Scientist: The target is a ferritin/DPS domain-containing protein from unclassified Caudoviricetes, and the binder is a nanobody, numbered sequentially rather than by an antibody scheme.

Target: MGNYSTAYYSAVALANDMKHVHTHAKGTLFDNIHNICNEYYEKANEEADTLAELAIEKEEAIMNPSYLLDGLDYKPTNYSRYSFELAMHTVMDCIEKYLVVLANLRNKTDDPSVQSLLDDMMRYWNKEKDYKIKARLADSDWE

Starting nanobody: QVQLQESGGGLVQPGGSLRLSCAASGTTVSEHAMGWYRQAPGKERELVASITSSGYTYYAESVEGRFTISRDNVKNTLYLQMNSLKPEDTAMYYCRDFFYDSWGQGTQVTVSS

In silico complex, binder last:
């Protein structure tokens, strides 16, 4: 599996995980979980499209991700419900896994336009993980 | 039925160290995100440190660099290593499993001369 294809599948996996948390939100902060995860779902799908186009441009084969997601060495989130703190920890974990894949691709490409694009992607998710998610965890209610 | 039991608290001088333990039953410490909270007298509980199922960690700003969260899957135990303790760290410390929303009974940490 090529490096661009791997990043594409990782973005699809992130989108699927965000959708799952989005549809299984529970508790007092339901709307917050729902909206946050929907934003991340849409962003991940946008980046998946971009990464798929890059993979095609680099002549890497792409399979239908629904077929490959069953075979990925990656455990998707699958809890039956997500309260706010569980959702935020799950989101942080999912974002980190995606960032590792983007960083690996960044290290293996010499194309400055691709490097710039990947830097923009990584900057967005690092800000979400290191600033916004952490702020939400610091200010969370116990009940 | 999930049970969490904290231990390892006590009285320590400023600058000292303590290691808190949270023994779990009815859940596996690596299966879900887990965390340590503390509550000082007259204050609300605050999240001090947490660890995701994949091992990624969060620390409150007030303890970053001094506290380390970890777990031992064989002993099914969550730990909080607390170094360079300050009087401000005096509180009851609680272990929490974020999926079951289970809490332990707490262990007292007192940092005093």
């Amino acid at each position: 599996m090529g490096n661009y294809s791997t990043a594409y599948y990782s973005a699809v996996a992130l989108a699927n995980d965000m959708k799952h948390v989005h549809t299984h939100a529970k508790g007092t902060l339901f709307d917050n979980i729902h909206n946050i995860c929907n934003e991340y779902y849409e962003k991940a799908n946008e980046e998946a499209d971009t990464l798929a186009e890059l993979a095609i441009e680099k002549e890497e084969a792409i399979m239908n991700p629904s077929y490959l997601l069953d075979g990925l060495d990656y455990k998707p989130t699958n809890y039956s419900r997500y309260s706010f703190e569980l959702a935020m920890h799950t989101v942080m974990d999912c974002i980190e896994k995606y960032l590792v894949v983007l960083a690996n691709l960044r290290n293996k490409t010499d194309d400055p336009s691709v490097q710039s694009l990947l830097d923009d992607m990584m900057r967005y998710w690092n800000k979400e993980k290191d600033y916004k998610i952490k702020a939400r965890l610091a200010d969370s209610d116990w009940e | 039925q999930v049970q969490l039991q904290e231990s390892g608290g006590g009285l320590v001088q400023p600058g000292g160290s303590l290691r808190l333990s949270c023994a779990a039953s009815g859940t596996t410490v690596s299966e879900h995100a887990m965390g340590w909270y503390r509550q000082a007298p007259g204050k609300e509980r605050e999240l001090v440190a947490s660890i995701t199922s994949s091992g990624y960690t969060y620390y409150a700003e007030s303890v970053e660099g001094r506290f380390t969260i970890s777990r031992d899957n064989v002993k099914n135990t969550l730990y909080l290593q607390m170094n360079s303790l300050k009087p401000e760290d005096t509180a009851m410390y609680y272990c929490r499993d974020f999926f079951y929303d289970s809490w332990g009974q707490g262990t007292q940490v007192t940092v005093s001369s």

How does it sit?

Colleague: Every structure and binding effect here is computed, not measured. In the binder's CDR1, Glu31 and His32 meet target Tyr79. Binder Ala33, Ser50 and Thr52 gather around target His89 on a helix, while the CDR2 tyrosines reach target Glu96, Lys129, Lys134 and Leu137. CDR3 covers target Glu85 and Leu86, and the framework meets target Trp142 in a loop.

Scientist: How would you classify the binder replacement p.Ser50Arg in CDR2: enhancing, neutral or detrimental?

Colleague: Strongly detrimental to predicted affinity. Ser50 nestles against target His89 and hydrogen-bonds to it, whereas the mutant cannot be placed reliably. Arginine is probably too long for that space.

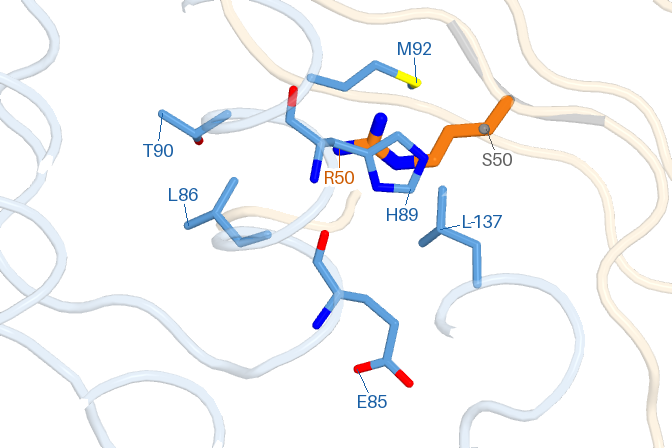
Binder p.Ser50Arg overlaid on the earlier pose near target Glu85, His89 and Met92, with the old side chain gray, the new orange and target residues blue. In every panel, a dashed line is a polar contact in that particular model; the text follows the consensus of the predictions, so the two can differ.

Scientist: How does p.Arg96Thr in CDR3 stack up against the reference, our best design so far?

Colleague: Far behind on predicted binding. Arg96 forms a salt bridge with target Glu85. Threonine has neither the charge nor the reach, which may explain why no dependable pose emerges.

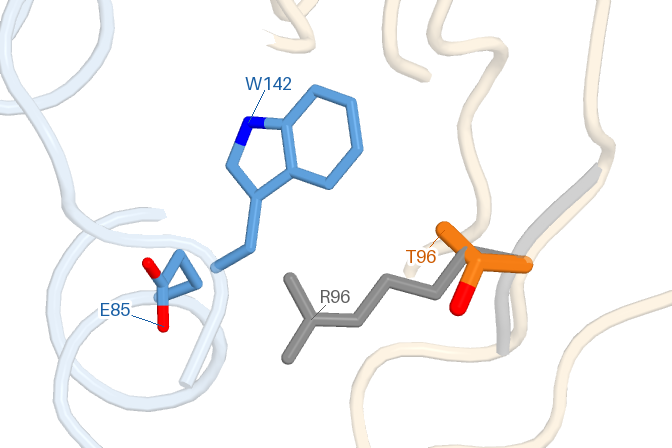
Binder p.Arg96Thr overlaid on the earlier pose, with target Glu85 and Trp142.

Scientist: Does p.Tyr58Lys in CDR2 hurt binding?

Colleague: Yes, it is predicted to hurt badly. Tyr58 lies against target Lys134 and Leu137, and the mutant's placement is uncertain. Lysine removes a flat ring and may repel that target lysine.

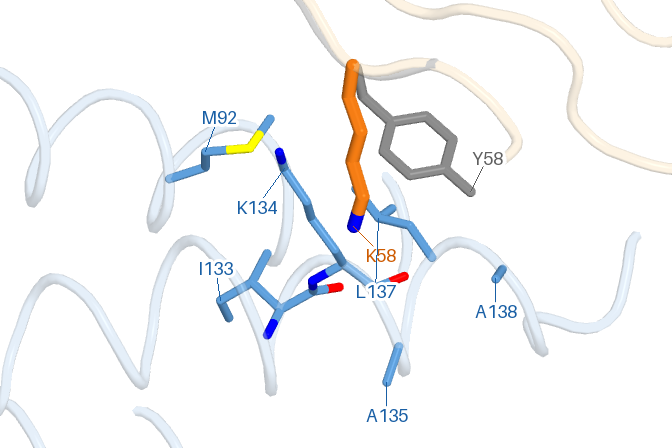
Binder p.Tyr58Lys overlaid on the earlier pose, with target Met92, Lys134 and Leu137.

Scientist: Can you tell me whether p.Arg96Ile improves or worsens binding?

Colleague: It greatly worsens predicted binding, leaving no convincing complex. Like threonine, isoleucine cannot replace the salt bridge to target Glu85, and hydrophobic bulk seems no substitute.

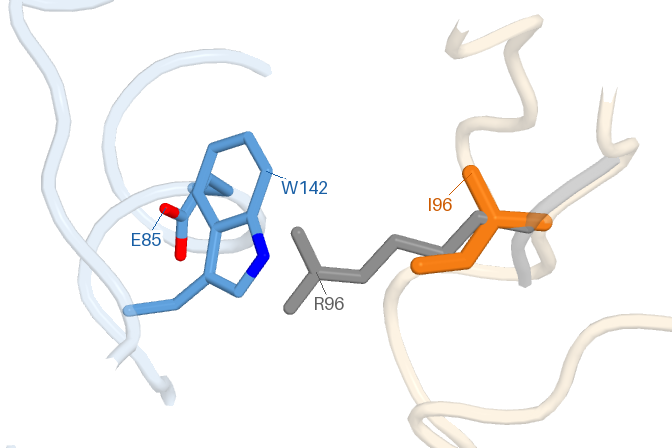
Binder p.Arg96Ile with target Glu85 and Trp142.

Scientist: What would you expect from p.Tyr56Gly in CDR2 with p.Arg96Ser, p.Phe98Ile and p.Phe99Gly in CDR3?

Colleague: Probably much weaker binding. In the reference, Tyr56 meets target Glu96 and Lys129, Arg96 pairs with target Glu85, and the phenylalanines cover target Tyr79, Glu85, Leu86 and His89. Stripped of those rings and that charge, the mutant has no settled pose, though no single replacement can be blamed.

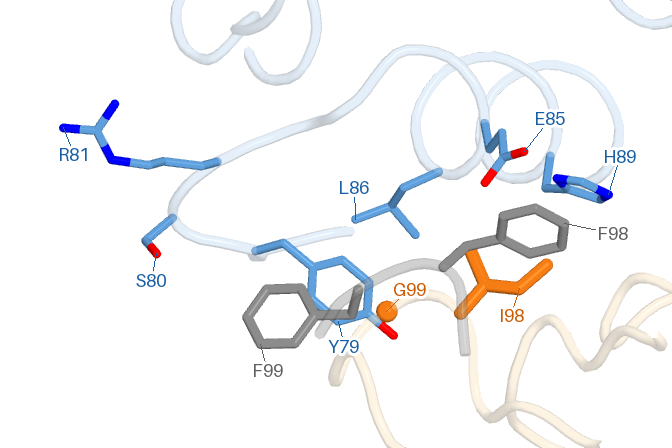
Binder p.Phe98Ile and p.Phe99Gly with target Tyr79, Glu85, Leu86 and His89.

Scientist: How would you classify p.Phe98Val alone?

Colleague: Strongly detrimental in the prediction. The Phe98 ring spans target Glu85, Leu86 and His89, while the valine mutant finds no reliable fit. Valine is hydrophobic too, but presumably too short to cover that patch.

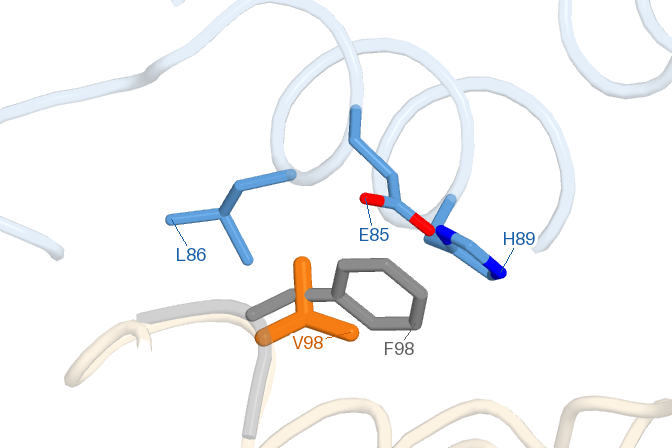
Binder p.Phe98Val with target Glu85, Leu86 and His89.

Scientist: How does p.Ser53Gly in CDR2 compare with the reference?

Colleague: Far behind on modelled binding, with its placement unresolved. Ser53 only brushes target Tyr79 and Asp93, so contacts don't explain this. Glycine might make the loop too flexible.

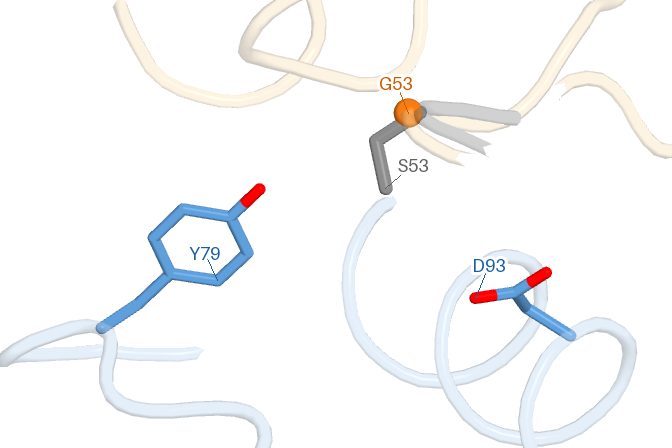
Binder p.Ser53Gly with target Tyr79 and Asp93.

Scientist: Does the neighbouring p.Thr52Lys hurt?

Colleague: Yes, predicted binding falls sharply. Thr52 fits against target His89 and Asp93, hydrogen-bonding to the latter. Lysine could in principle pair with that acid, yet no trustworthy pose appears, suggesting that compact shape matters more here than opposite charge.

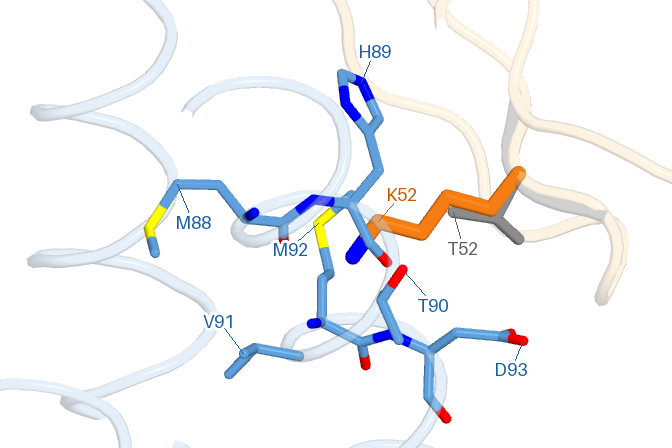
Binder p.Thr52Lys overlaid on the earlier pose, with target His89, Met92 and Asp93.

Scientist: Does p.Tyr56Ser improve or worsen binding?

Colleague: It greatly worsens the computed binding. Tyr56 rests on target Glu96 and Lys129 and hydrogen-bonds to that lysine; the mutant has no clear placement. Serine keeps a hydroxyl, so the missing ring and its reach are the likely problem.

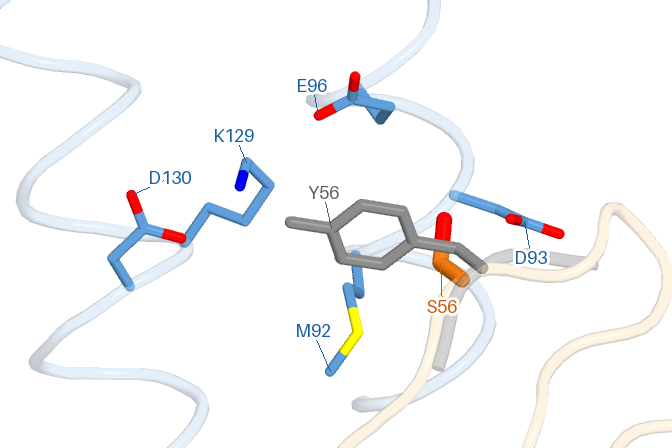
Binder p.Tyr56Ser with target Asp93, Glu96 and Lys129.

Scientist: What would you expect p.Tyr58His to do, if anything?

Colleague: Strengthen binding, by the prediction. His58 keeps tyrosine's contacts with target Lys134 and Leu137 and adds target Met92, while binder Arg96 gains a salt bridge to target Asp141. Unlike lysine, histidine is flat and mostly uncharged, and its smaller ring may fit more snugly than tyrosine's. This mutant replaces the starting design as the reference.

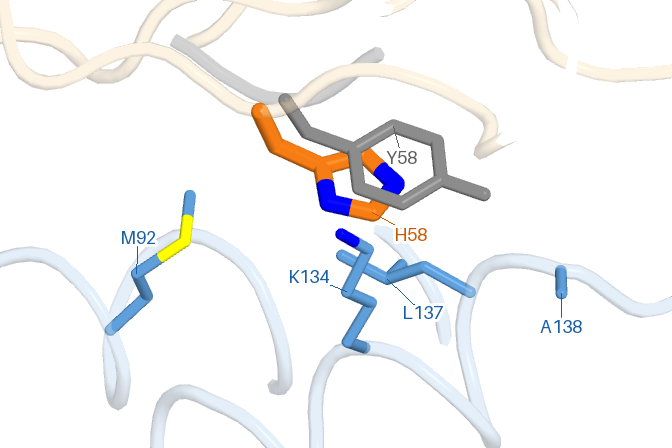
Binder p.Tyr58His with target Met92, Lys134 and Leu137.

Scientist: How would you classify p.Ser53Gly, p.Arg96Tyr, p.Phe98His and p.Phe99Leu together?

Colleague: Strongly detrimental to predicted affinity, and the binder sits differently. Binder position 96 trades its salt bridge with target Asp141 for contact with target Lys75. Position 98 leaves target Glu85, Leu86 and His89 for Asp93 and Lys97, and position 99 leaves target Tyr79, Arg81 and Leu86 for Glu96, Lys97 and Val100. Gly53 makes a backbone hydrogen bond to target Asp93, which serine only grazed. These new contacts apparently cannot repay the losses, but the replacements' effects are inseparable.

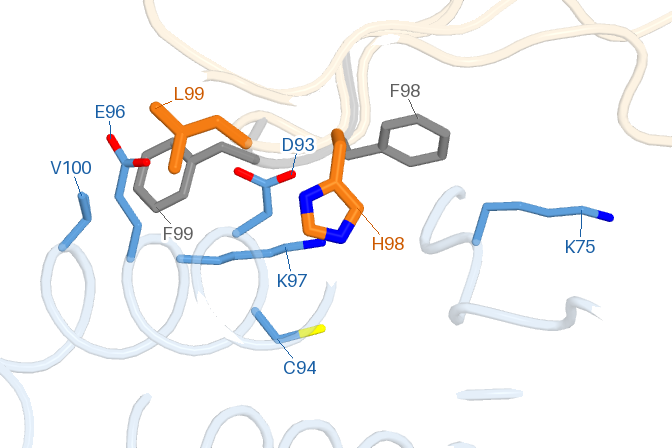
Binder p.Phe98His and p.Phe99Leu, with the old binder overlaid on the new pose, near target Asp93, Glu96, Lys97 and Val100.

Scientist: How does p.Phe99Tyr stack up?

Colleague: Ahead on predicted binding, so it becomes the reference. The ring still lies against target Tyr79 and Leu86, and the backbone hydrogen bond to target Arg81 stays, though packing there goes. Binder His32 gains a hydrogen bond to target Tyr79, Thr52 reaches target Met92, and Arg96 loses its bridge to target Asp141. The added hydroxyl has no evident partner, so the benefit may be indirect.

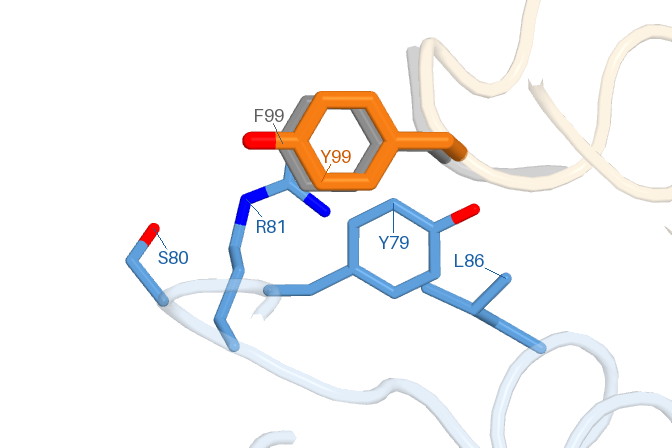
Binder p.Phe99Tyr with target Tyr79, Arg81 and Leu86.

Scientist: Does p.Ser50Asn hurt binding?

Colleague: Yes, severely in the prediction, and the pose becomes uncertain. Asparagine can hydrogen-bond, as serine does with target His89, but even this modest enlargement may crowd the site.

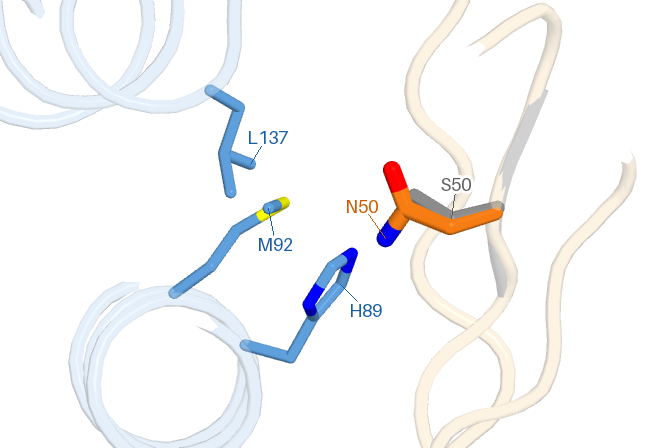
Binder p.Ser50Asn overlaid on the earlier pose, with target His89, Met92 and Leu137.

Scientist: Can you tell me whether p.Ala33Gly in CDR1 improves or worsens binding?

Colleague: It greatly worsens modelled binding. Alanine's methyl touches target His89, and without it no reliable complex emerges. Lost packing and a looser backbone could both contribute.

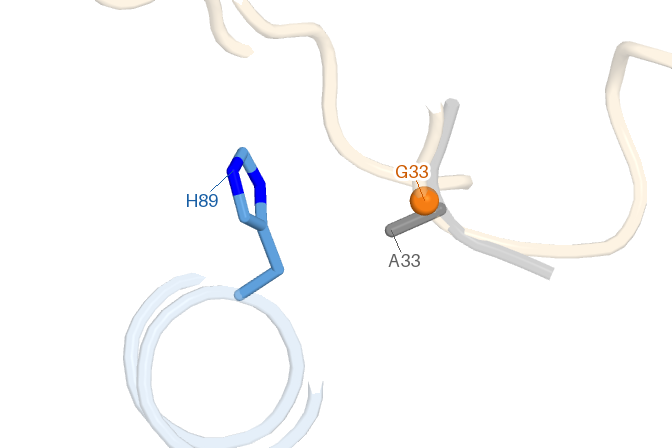
Binder p.Ala33Gly with target His89.

Scientist: What would you expect from p.Ser50Gly, p.Thr57Ser and p.Tyr59Phe in CDR2, plus p.Arg96Met?

Colleague: I would expect much weaker binding. In this reference, binder Thr57, Tyr59 and Arg96 only skim target Met92, Lys134 and Glu85, respectively, while Ser50 hydrogen-bonds to target His89. The mutant lacks a convincing placement. Losing serine's hydroxyl or arginine's charge could be responsible, but neither is isolated.

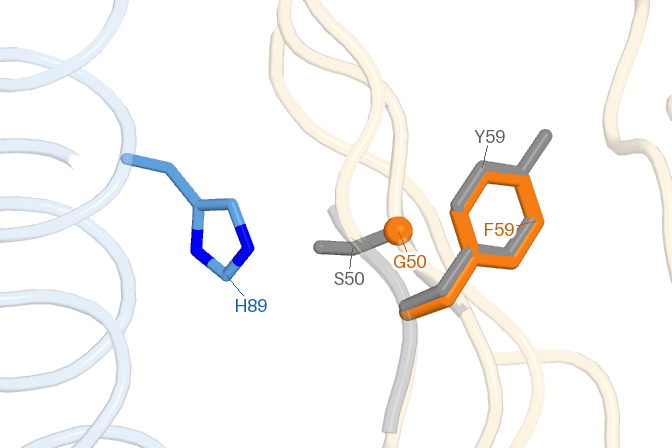
Binder p.Ser50Gly and p.Tyr59Phe overlaid on the earlier pose, with target His89.

Scientist: How would you classify p.Ser30Asn in CDR1, p.Ser53Ala and p.Tyr56Phe in CDR2, and p.Asp101Ala in CDR3 together?

Colleague: Enhancing for predicted affinity, and all four enter the reference. Phe56 keeps the contacts tyrosine has by now with target Asp93 and Glu96, and adds target Lys97. Ala53, like serine, just grazes target Asp93, and binder positions 30 and 101 make no lasting contact before or after. Target Glu85 gains a hydrogen bond from binder Tyr37 and packing from Arg96, while binder Glu31 loses its backbone bond to target Tyr79. A ring without a hydroxyl seems sufficient at 56, but no replacement earns the credit alone.

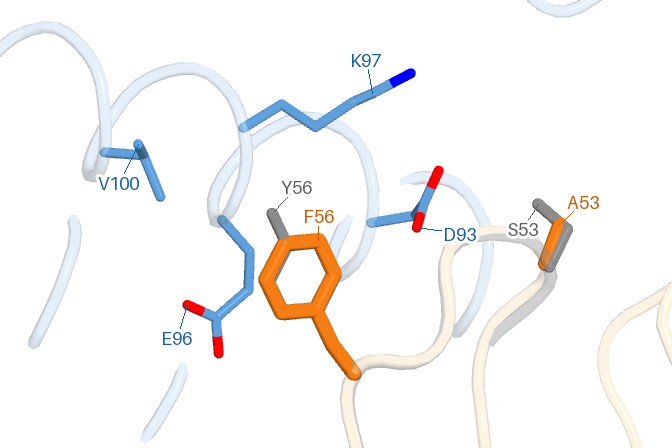
Binder p.Tyr56Phe and p.Ser53Ala with target Asp93, Glu96 and Lys97.

Scientist: How does p.Phe98Leu compare with that reference?

Colleague: Behind it on predicted binding, so phenylalanine stays. Leucine still touches target Glu85 and His89 but misses Leu86. Binder Glu31 regains its bond to target Tyr79 as His32 loses its own, and binder Thr52 and Arg96 lose packing with target His89 and Glu85, respectively. Leucine seems to fill only part of the ring's space.

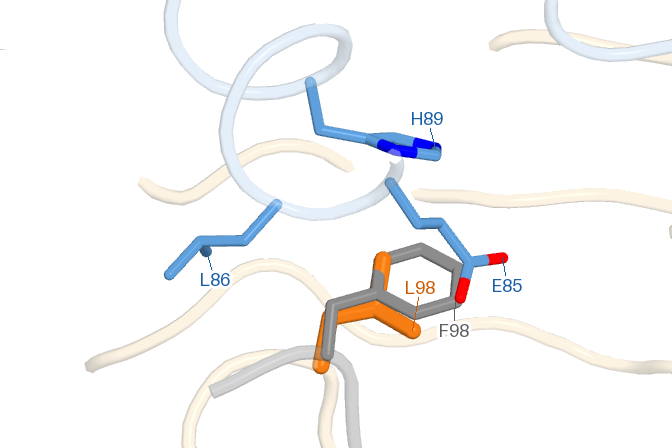
Binder p.Phe98Leu with target Glu85, Leu86 and His89.

Scientist: Which design is best overall?

Colleague: The one carrying p.Ser30Asn, p.Ser53Ala, p.Tyr56Phe, p.Tyr58His, p.Phe99Tyr and p.Asp101Ala. It is predicted to bind far better than the start, with a confidently modelled interface.

Final nanobody: QVQLQESGGGLVQPGGSLRLSCAASGTTVNEHAMGWYRQAPGKERELVASITASGFTHYAESVEGRFTISRDNVKNTLYLQMNSLKPEDTAMYYCRDFYYASWGQGTQVTVSS

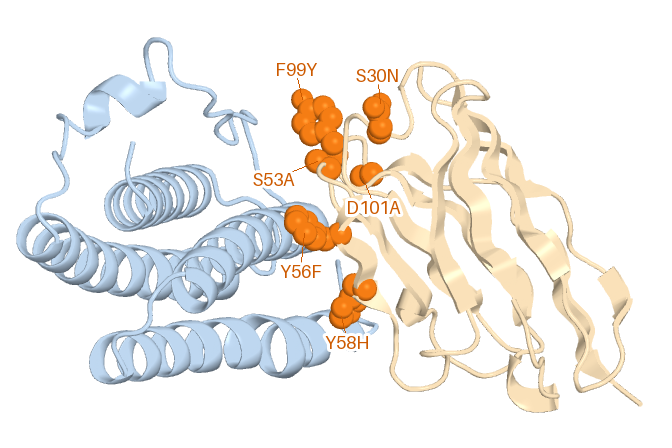
The final complex, with the target pale blue, the binder pale orange and side chains that differ from the start as orange spheres.

Scientist: What does this target want from a binder?

Colleague: The predictions favor compact side chains around target His89: binder Ala33, Ser50 and Thr52, with Thr52 and Ser54 hydrogen-bonding to target Asp93. Around that core they favor rings. Binder Phe98 covers target Glu85, Leu86 and His89; Tyr99 meets target Tyr79 and Leu86; Phe56 lies along target Asp93, Glu96 and Lys97; and His58 fits against target Met92 and Lys134. They also favor a long, positive Arg96, which in the final design forms salt bridges with target Glu85 and Glu143.

They argue against enlarging binder positions 50 or 52, putting glycine at 33 or 53, removing the rings at 56, 58 or 98, and making position 96 neutral.